# A nanobody against a TlpA family disulfide reductase

The target is a TlpA family protein disulfide reductase, a relative of thioredoxin. The site is a group of loops flanked by helices.

Target sequence: MLHNLKARYWPFFAIAMLLALPAACNGETAQDFEVELFDGGRFSLSEQYTDNVVVVNFWYPSCPPCREEMPEFQRAWEELEEEPVRFLGLFVPRGFDTENTAREFVAELGLTFDFGTDHREAIATAYGIEFYPTTWFIDRGGKVAATFVSAMDAQRITEIVQGLQ

Starting nanobody (VHH): QLQLVESGGGLVQPGGSLRLSCEASGFTSGIDVMGWYRQAPGKQRELVAFIFTDGRALYADSVKGRFTISRDNAKNTVYLQMNSLRPEDTAIYYCAALIYRRGKDDMYWGKGTPVTVSS

Predicted starting complex, target first:
Amino acid sequence: MLHNLKARYWPFFAIAMLLALPAACNGETAQDFEVELFDGGRFSLSEQYTDNVVVVNFWYPSCPPCREEMPEFQRAWEELEEEPVRFLGLFVPRGFDTENTAREFVAELGLTFDFGTDHREAIATAYGIEFYPTTWFIDRGGKVAATFVSAMDAQRITEIVQGLQ
Amino acid sequence: QLQLVESGGGLVQPGGSLRLSCEASGFTSGIDVMGWYRQAPGKQRELVAFIFTDGRALYADSVKGRFTISRDNAKNTVYLQMNSLRPEDTAIYYCAALIYRRGKDDMYWGKGTPVTVSS
Repeated sequence: MLHNLKARYWPFFAIAMLLALPAACNGETAQDFEVELFDGGRFSLSEQYTDNVVVVNFWYPSCPPCREEMPEFQRAWEELEEEPVRFLGLFVPRGFDTENTAREFVAELGLTFDFGTDHREAIATAYGIEFYPTTWFIDRGGKVAATFVSAMDAQRITEIVQGLQ
Repeated sequence: QLQLVESGGGLVQPGGSLRLSCEASGFTSGIDVMGWYRQAPGKQRELVAFIFTDGRALYADSVKGRFTISRDNAKNTVYLQMNSLRPEDTAIYYCAALIYRRGKDDMYWGKGTPVTVSS
């Protein structure tokens, strides 16, 4: 009982949290949506966040930092897939891409979390997405806990999800 | 002044070949993605192919195996080698460039070069 954990939280988590605190977190309930998954299933945001942290990534293959970050999302998914979390890679038809090029990209990289298409950019528009990639972290209960408008690495993704559990 | 200038279009018989070129000028940095779209009369503009700076390319299903895209990064130039041409390849071919900066993408278009495939 000699391990006072105050120092363990202070120097590491305080510094990391300050660097990681997103200015865009507003705590509002995320707008609901449904999409068909590339594998044929259905994804309903409100059904998923009842029991899971939900990570929604807005992307397209011809976006260079989107391409760069996908292996990092896969690493984070492999670390987290046994926890109550869902990842959704939401393909937004932009740049040069179609759903076909997005499916080829996912298959080529061996990405194993869920993917679906944001037809006509409807979800990205409702979410006010202007930058790619953008990642939304939605807690259990559907509140927007964090938003990032840049490529992310696996450690950062994992830390945010674990902090919401 | 950002410009994309296509060349190499023309009239060709079915089964023939053409090579399109597109040179980009006025760009202060590298172009992240270059590619080709086409538009047949009365149809929507559709993707043909695109290529990243590292040479990785993606193709529309309708042209796979017949068309090859390549680029010369030092010249900011993209090429489309079109083999085994068919009448349904008849279109105006547009060069496009994607510039990605600070989380935003901007797409630039050339004026197009016509390709006609007919006997």

Residues are numbered sequentially along each chain, without an antibody numbering scheme. All structures here are predicted, and every change in binding is computed from them rather than measured.

In the starting complex, target F96 sits among binder V33, Y37, L47, F50, A96, L98 and M107. The binder's CDR3 meets target Y60, C63 to P65, R94, F131 and Y132, while its CDR2 faces target S62, R67 and E108. Each mutant carries one edit and is compared with the template, meaning the best design so far.

## CDR3 and the target's loops

The edit G103→F in CDR3 reduces predicted binding. The binder's glycine forms a backbone-to-backbone hydrogen bond with target Y132, whereas the mutant cannot be placed reliably on the target. Glycine allows backbone shapes and close approaches that other residues resist, and a phenylalanine may interfere with either.

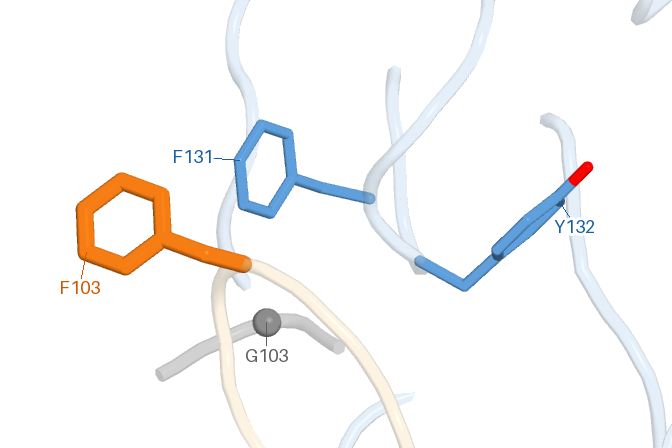
G103→F laid onto the template's pose near target F131 and Y132, with the old side chain in gray, the new one in orange and target residues in blue. Each close-up shows one of several predicted models, with close polar atoms joined by dashes; some don't hold up in repeat predictions, and the text doesn't count them.

Next door, K104→S also makes the modelled interface deteriorate. The binder's lysine rests against target F131, and the serine mutant has no dependable pose. Serine lacks both the long hydrocarbon stem and the positive charge, though which loss matters is unclear. The starting design remains the template.

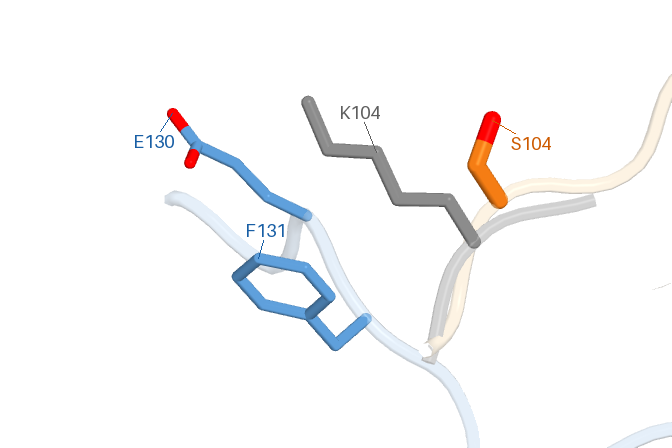
K104→S beside target E130 and F131.

With D105→E, predicted binding is improved. The CDR3 aspartate lies against target Y60, hydrogen-bonds to it and forms a salt bridge with target R94. Glutamate keeps the hydrogen bond and the salt bridge but gives up the packing on Y60. No new contact explains the gain, although the extra methylene may let the carboxylate meet its partners with less strain. This mutant becomes the template.

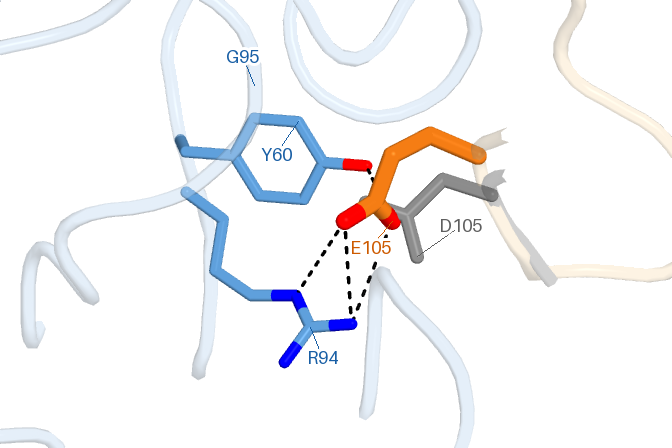
D105→E with target Y60, R94 and G95.

## Target F96 and the surface around C63

In CDR2, F50→V greatly reduces predicted binding. The binder's phenylalanine spans target S62, F96, D97 and T101, and with valine no convincing complex emerges. A short, branched side chain probably cannot cover the same surface, even though it is still hydrophobic.

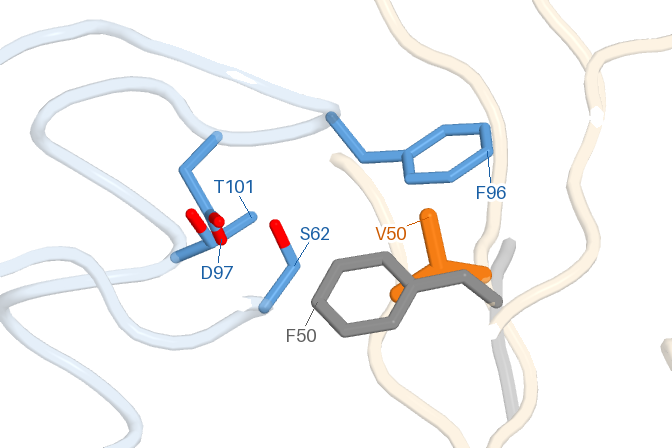
F50→V facing target S62, F96, D97 and T101.

The modelled interface deteriorates sharply with V33→I in CDR1. The binder's valine touches target S62 and F96, while the isoleucine mutant's placement is uncertain. The edit adds only one carbon, which suggests that there is very little spare room here.

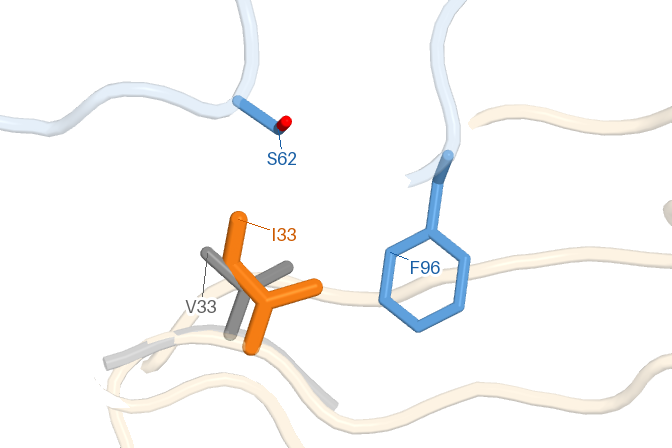
V33→I next to target S62 and F96.

Y100→G, in CDR3, causes a large drop in predicted binding. The binder's tyrosine lies over target C63, P64 and P65 and hydrogen-bonds to the backbone of target Y132. The glycine mutant yields no trustworthy pose. Removing the ring presumably uncovers this nonpolar patch and may also loosen the loop.

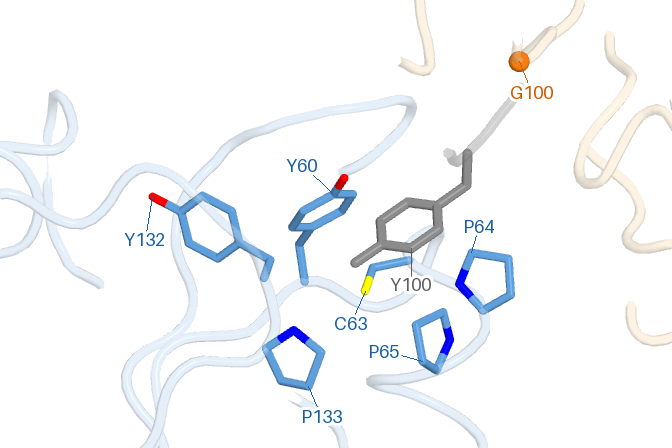
Y100→G laid onto the template's pose, with target Y60, C63, P64, P65, Y132 and P133.

At the same position, Y100→W improves the modelled interface. Tryptophan keeps the packing on target C63, P64 and P65 and extends it to Y60 and Y132, though the hydrogen bond to the Y132 backbone is lost. Elsewhere, binder F52 gains contact with target P61 and binder L58 with target T101, while binder K104 leaves target F131. Aromatic faces stack well on prolines, and the broader ring seems to more than repay the lost bond. W100 joins E105 in the template.

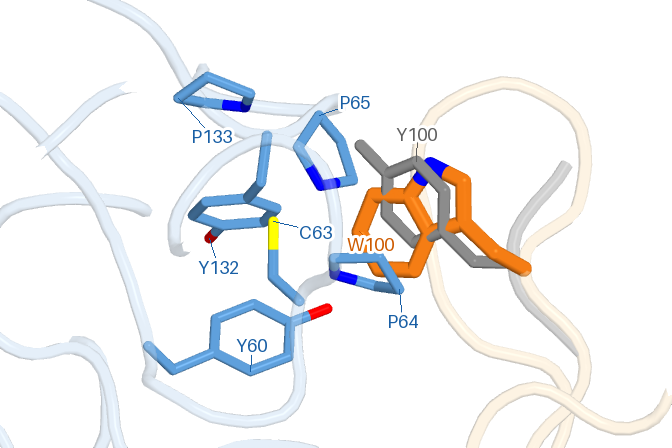
Y100→W among target Y60, C63, P64, P65, Y132 and P133.

Reversing a CDR3 charge with E105→K strongly reduces predicted binding. In the current template, the glutamate hydrogen-bonds to target Y60, lies along target R94 and G95, and forms a salt bridge with that arginine. The mutant has no reliable pose. A likely reason is that lysine brings a positive charge toward target R94, where both aspartate and glutamate offer a negative one.

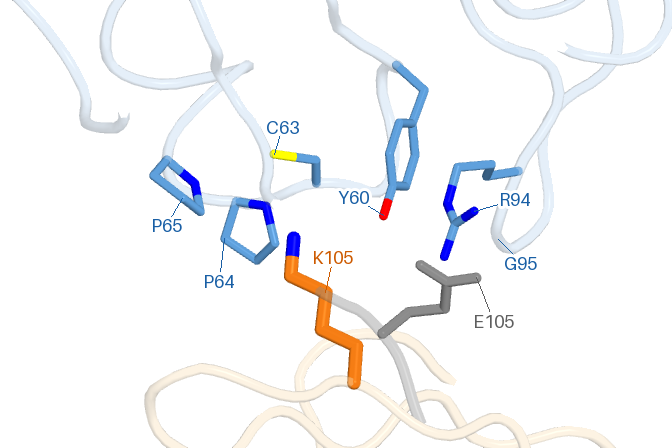
E105→K laid onto the template's pose, with target Y60, C63, P64, P65, R94 and G95.

With W100→L, the modelled interface deteriorates severely. The binder's tryptophan covers target Y60, C63, P64, P65 and Y132, and the leucine mutant cannot be positioned with any certainty. Taken with the tyrosine and glycine results, this suggests that the patch favors a broad, flat ring and that hydrophobicity alone is insufficient.

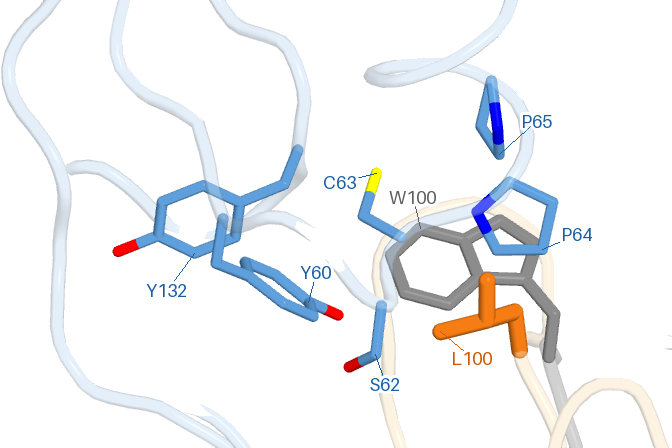
W100→L with target Y60, S62, C63, P64, P65 and Y132.

## The rim and the center of the site

L58→H in CDR2 leaves predicted binding essentially unchanged. The binder's leucine leans on helical target residues T101 and E104, and histidine replaces that packing with a hydrogen bond to E104. The salt bridge between binder D54 and target R67 also disappears. Gains and losses appear to cancel, and the template keeps leucine.

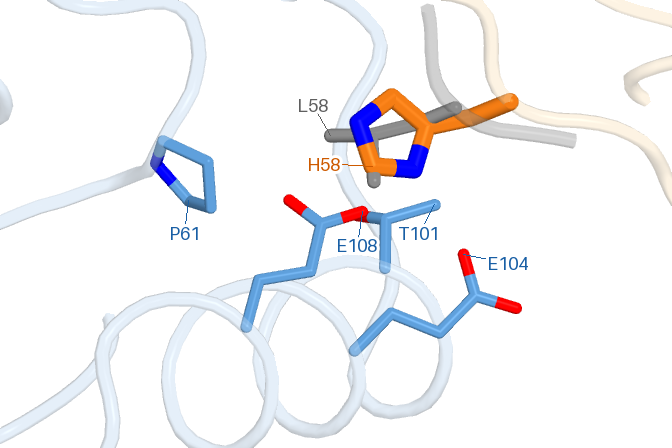
L58→H near target P61, T101, E104 and E108.

Predicted binding falls steeply with G103→W in CDR3. The backbone hydrogen bond to target Y132 survives, and the new ring reaches target F131 and V149. However, binder W100 loses its packing on target Y60, and binder E105 its packing on target R94. The bulky residue may shift CDR3 away from more valuable contacts. Both aromatic replacements fare worse than glycine, so added contact area need not be a gain.

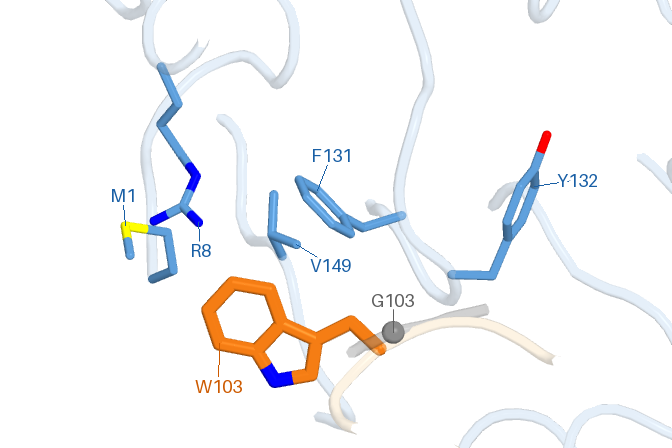
G103→W with target M1, R8, F131, Y132 and V149.

D54→L in CDR2 makes the modelled interface much worse. The binder's aspartate forms a salt bridge with target R67, which leucine cannot do, and the mutant has no well-defined pose. Yet the L58→H mutant loses the same bridge with no net cost, so the bridge may be only part of the explanation. Aspartate might also support the shape of the CDR2 turn.

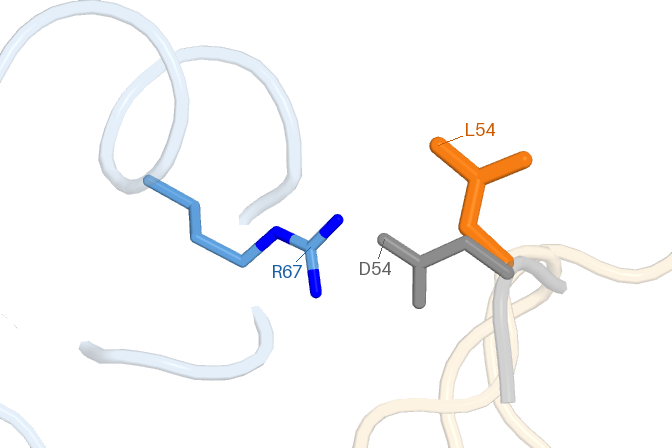
D54→L laid onto the template's pose beside target R67.

Enlarging a CDR2 ring with F50→W reduces predicted binding. In this template, the phenylalanine contacts target F96, D97 and T101. Tryptophan keeps F96 and D97, adds target P61 and S62, and hydrogen-bonds to D97, but no longer reaches T101. Binder F52 also gains contact with target P64. These contacts do not readily explain the decline, though crowding or the loss of target T101 may contribute.

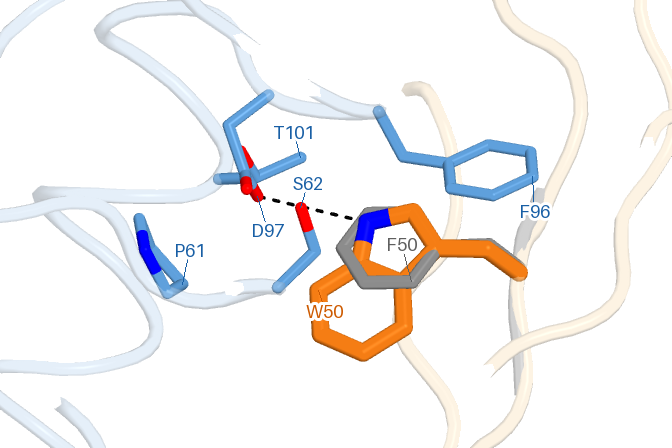
F50→W among target P61, S62, F96, D97 and T101.

In CDR1, V33→H brings a large reduction in predicted binding. The binder's valine sits against target F96, and no credible arrangement is found for the mutant. Histidine is larger and more polar, so the result agrees with the tight, nonpolar space inferred from isoleucine.

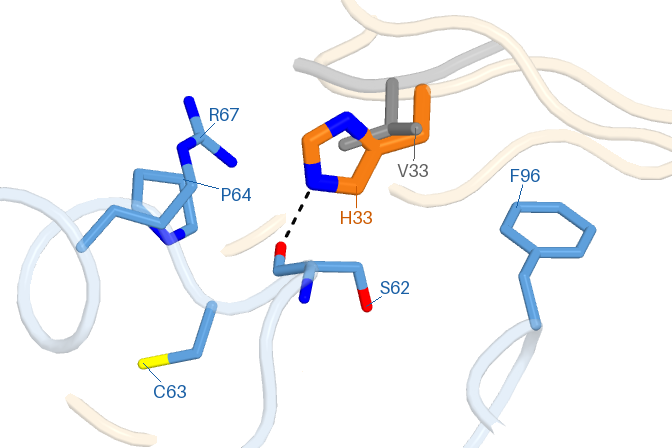
V33→H with target S62, C63, P64, R67 and F96.

## The target's helices and the neighboring F96 loop

With R56→F in CDR2, the modelled interface improves greatly. The binder's arginine touches target E108 and forms a salt bridge with it, but also sits near the like charge of target R67. Phenylalanine nestles against target R67, F105, E108 and L109. Around it, binder L58 gains contact with target F105, binder D61 gains a backbone hydrogen bond to target N100, and binder F52 trades target P61 for P64.

The edit probably helps both by removing repulsion and by covering a hydrophobic patch on the helix, although this mutant cannot separate the effects. A salt bridge can be worth giving up when its surroundings suit a nonpolar group. F56 is carried forward with W100 and E105.

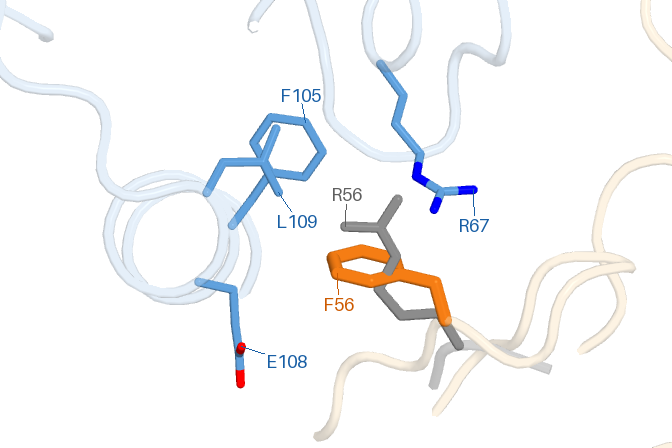
R56→F facing target R67, F105, E108 and L109.

F50→I lowers predicted binding relative to this new template. The binder's phenylalanine covers target S62, F96, D97 and T101, of which isoleucine retains only S62 and F96. Binder L47 picks up target T101, while binder L98 loses target S62. With valine, tryptophan and isoleucine all falling short, phenylalanine appears to offer the best-fitting size and shape among those tried.

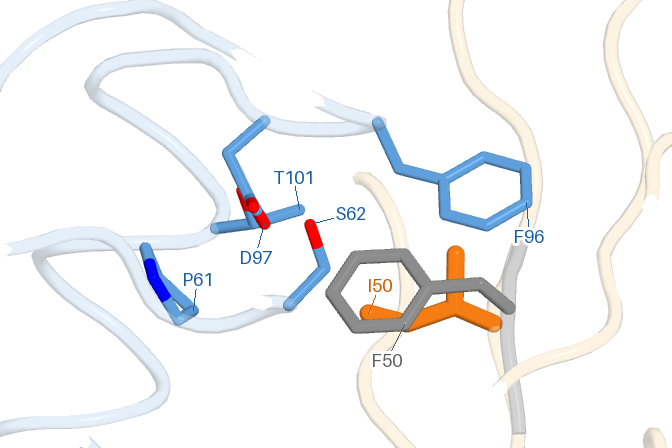
F50→I with target P61, S62, F96, D97 and T101.

The edit V33→Y in CDR1 sharply reduces predicted binding. Valine contacts target F96, whereas tyrosine contacts target S62 instead. The change spreads into the framework: binder Y37 loses its hydrogen bonds to the backbone of target G95 and F96, and binder L47 loses its contact with F96. New contacts form between binder R45 and target F96, binder F50 and target P61, and binder F52 and target C63. The large ring seems to displace the target's F96 loop from its usual seat.

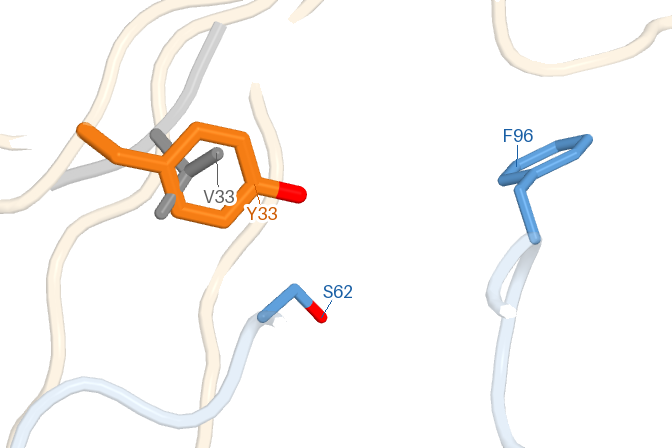
V33→Y beside target S62 and F96.

Shortening a CDR2 side chain with L58→V makes the modelled interface deteriorate greatly. Leucine reaches target T101, E104 and F105, but valine reaches only T101, and the backbone hydrogen bond between binder D61 and target N100 is lost. Since histidine is tolerated in an earlier template, reach along the helix may matter more here than hydrophobicity alone. The template keeps leucine.

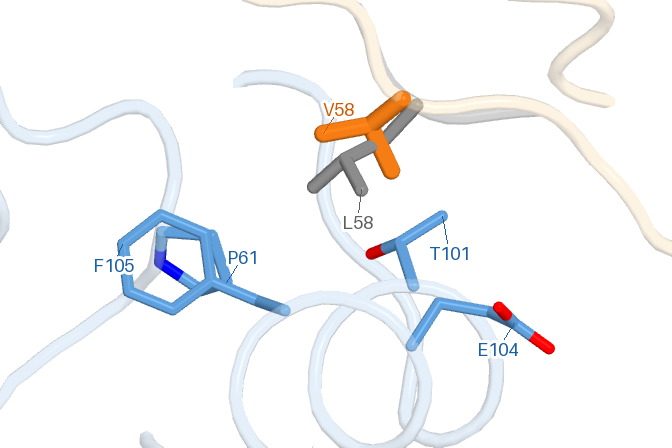
L58→V near target P61, T101, E104 and F105.

## The whole interface

The best design combines R56→F, Y100→W and D105→E. Its predicted binding is greatly improved over the start, and its interface is modelled with confidence.

Final nanobody: QLQLVESGGGLVQPGGSLRLSCEASGFTSGIDVMGWYRQAPGKQRELVAFIFTDGFALYADSVKGRFTISRDNAKNTVYLQMNSLRPEDTAIYYCAALIWRRGKEDMYWGKGTPVTVSS

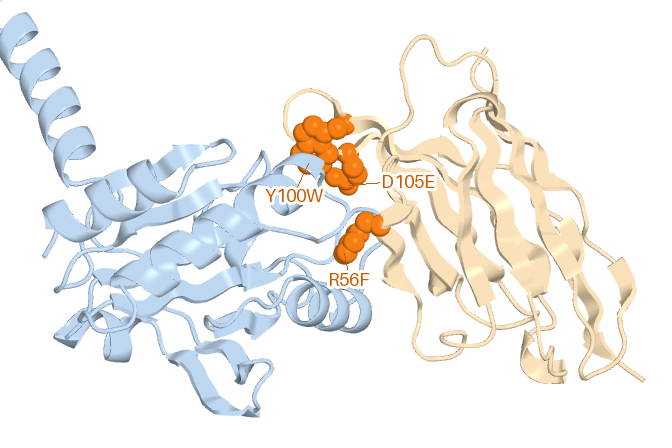
The whole final complex, with the target in pale blue, the binder in pale orange and the side chains that differ from the start as orange spheres.

The predictions favor a binder that fits closely around target F96, with a small valine at position 33 and a phenylalanine at 50, supported by framework residues Y37 and L47. In CDR3, they favor a broad aromatic ring at 100 over target C63, P64 and P65, a glycine at 103 beside target Y132, and an acid at 105, preferably glutamate, for target Y60 and R94. In CDR2, they favor aspartate at 54 near target R67, phenylalanine at 56 against target F105 and L109, and a side chain at 58 long enough to reach target E104.

The binder edits to avoid, by the same predictions, are enlarging 33 or 103, moving to a smaller or larger side chain at 50, removing the ring at 100, and shortening 58 or 104. Leucine in place of the acid at 54 is also disfavored, as is a positive charge at 56 or 105, where the binder faces the target's arginines.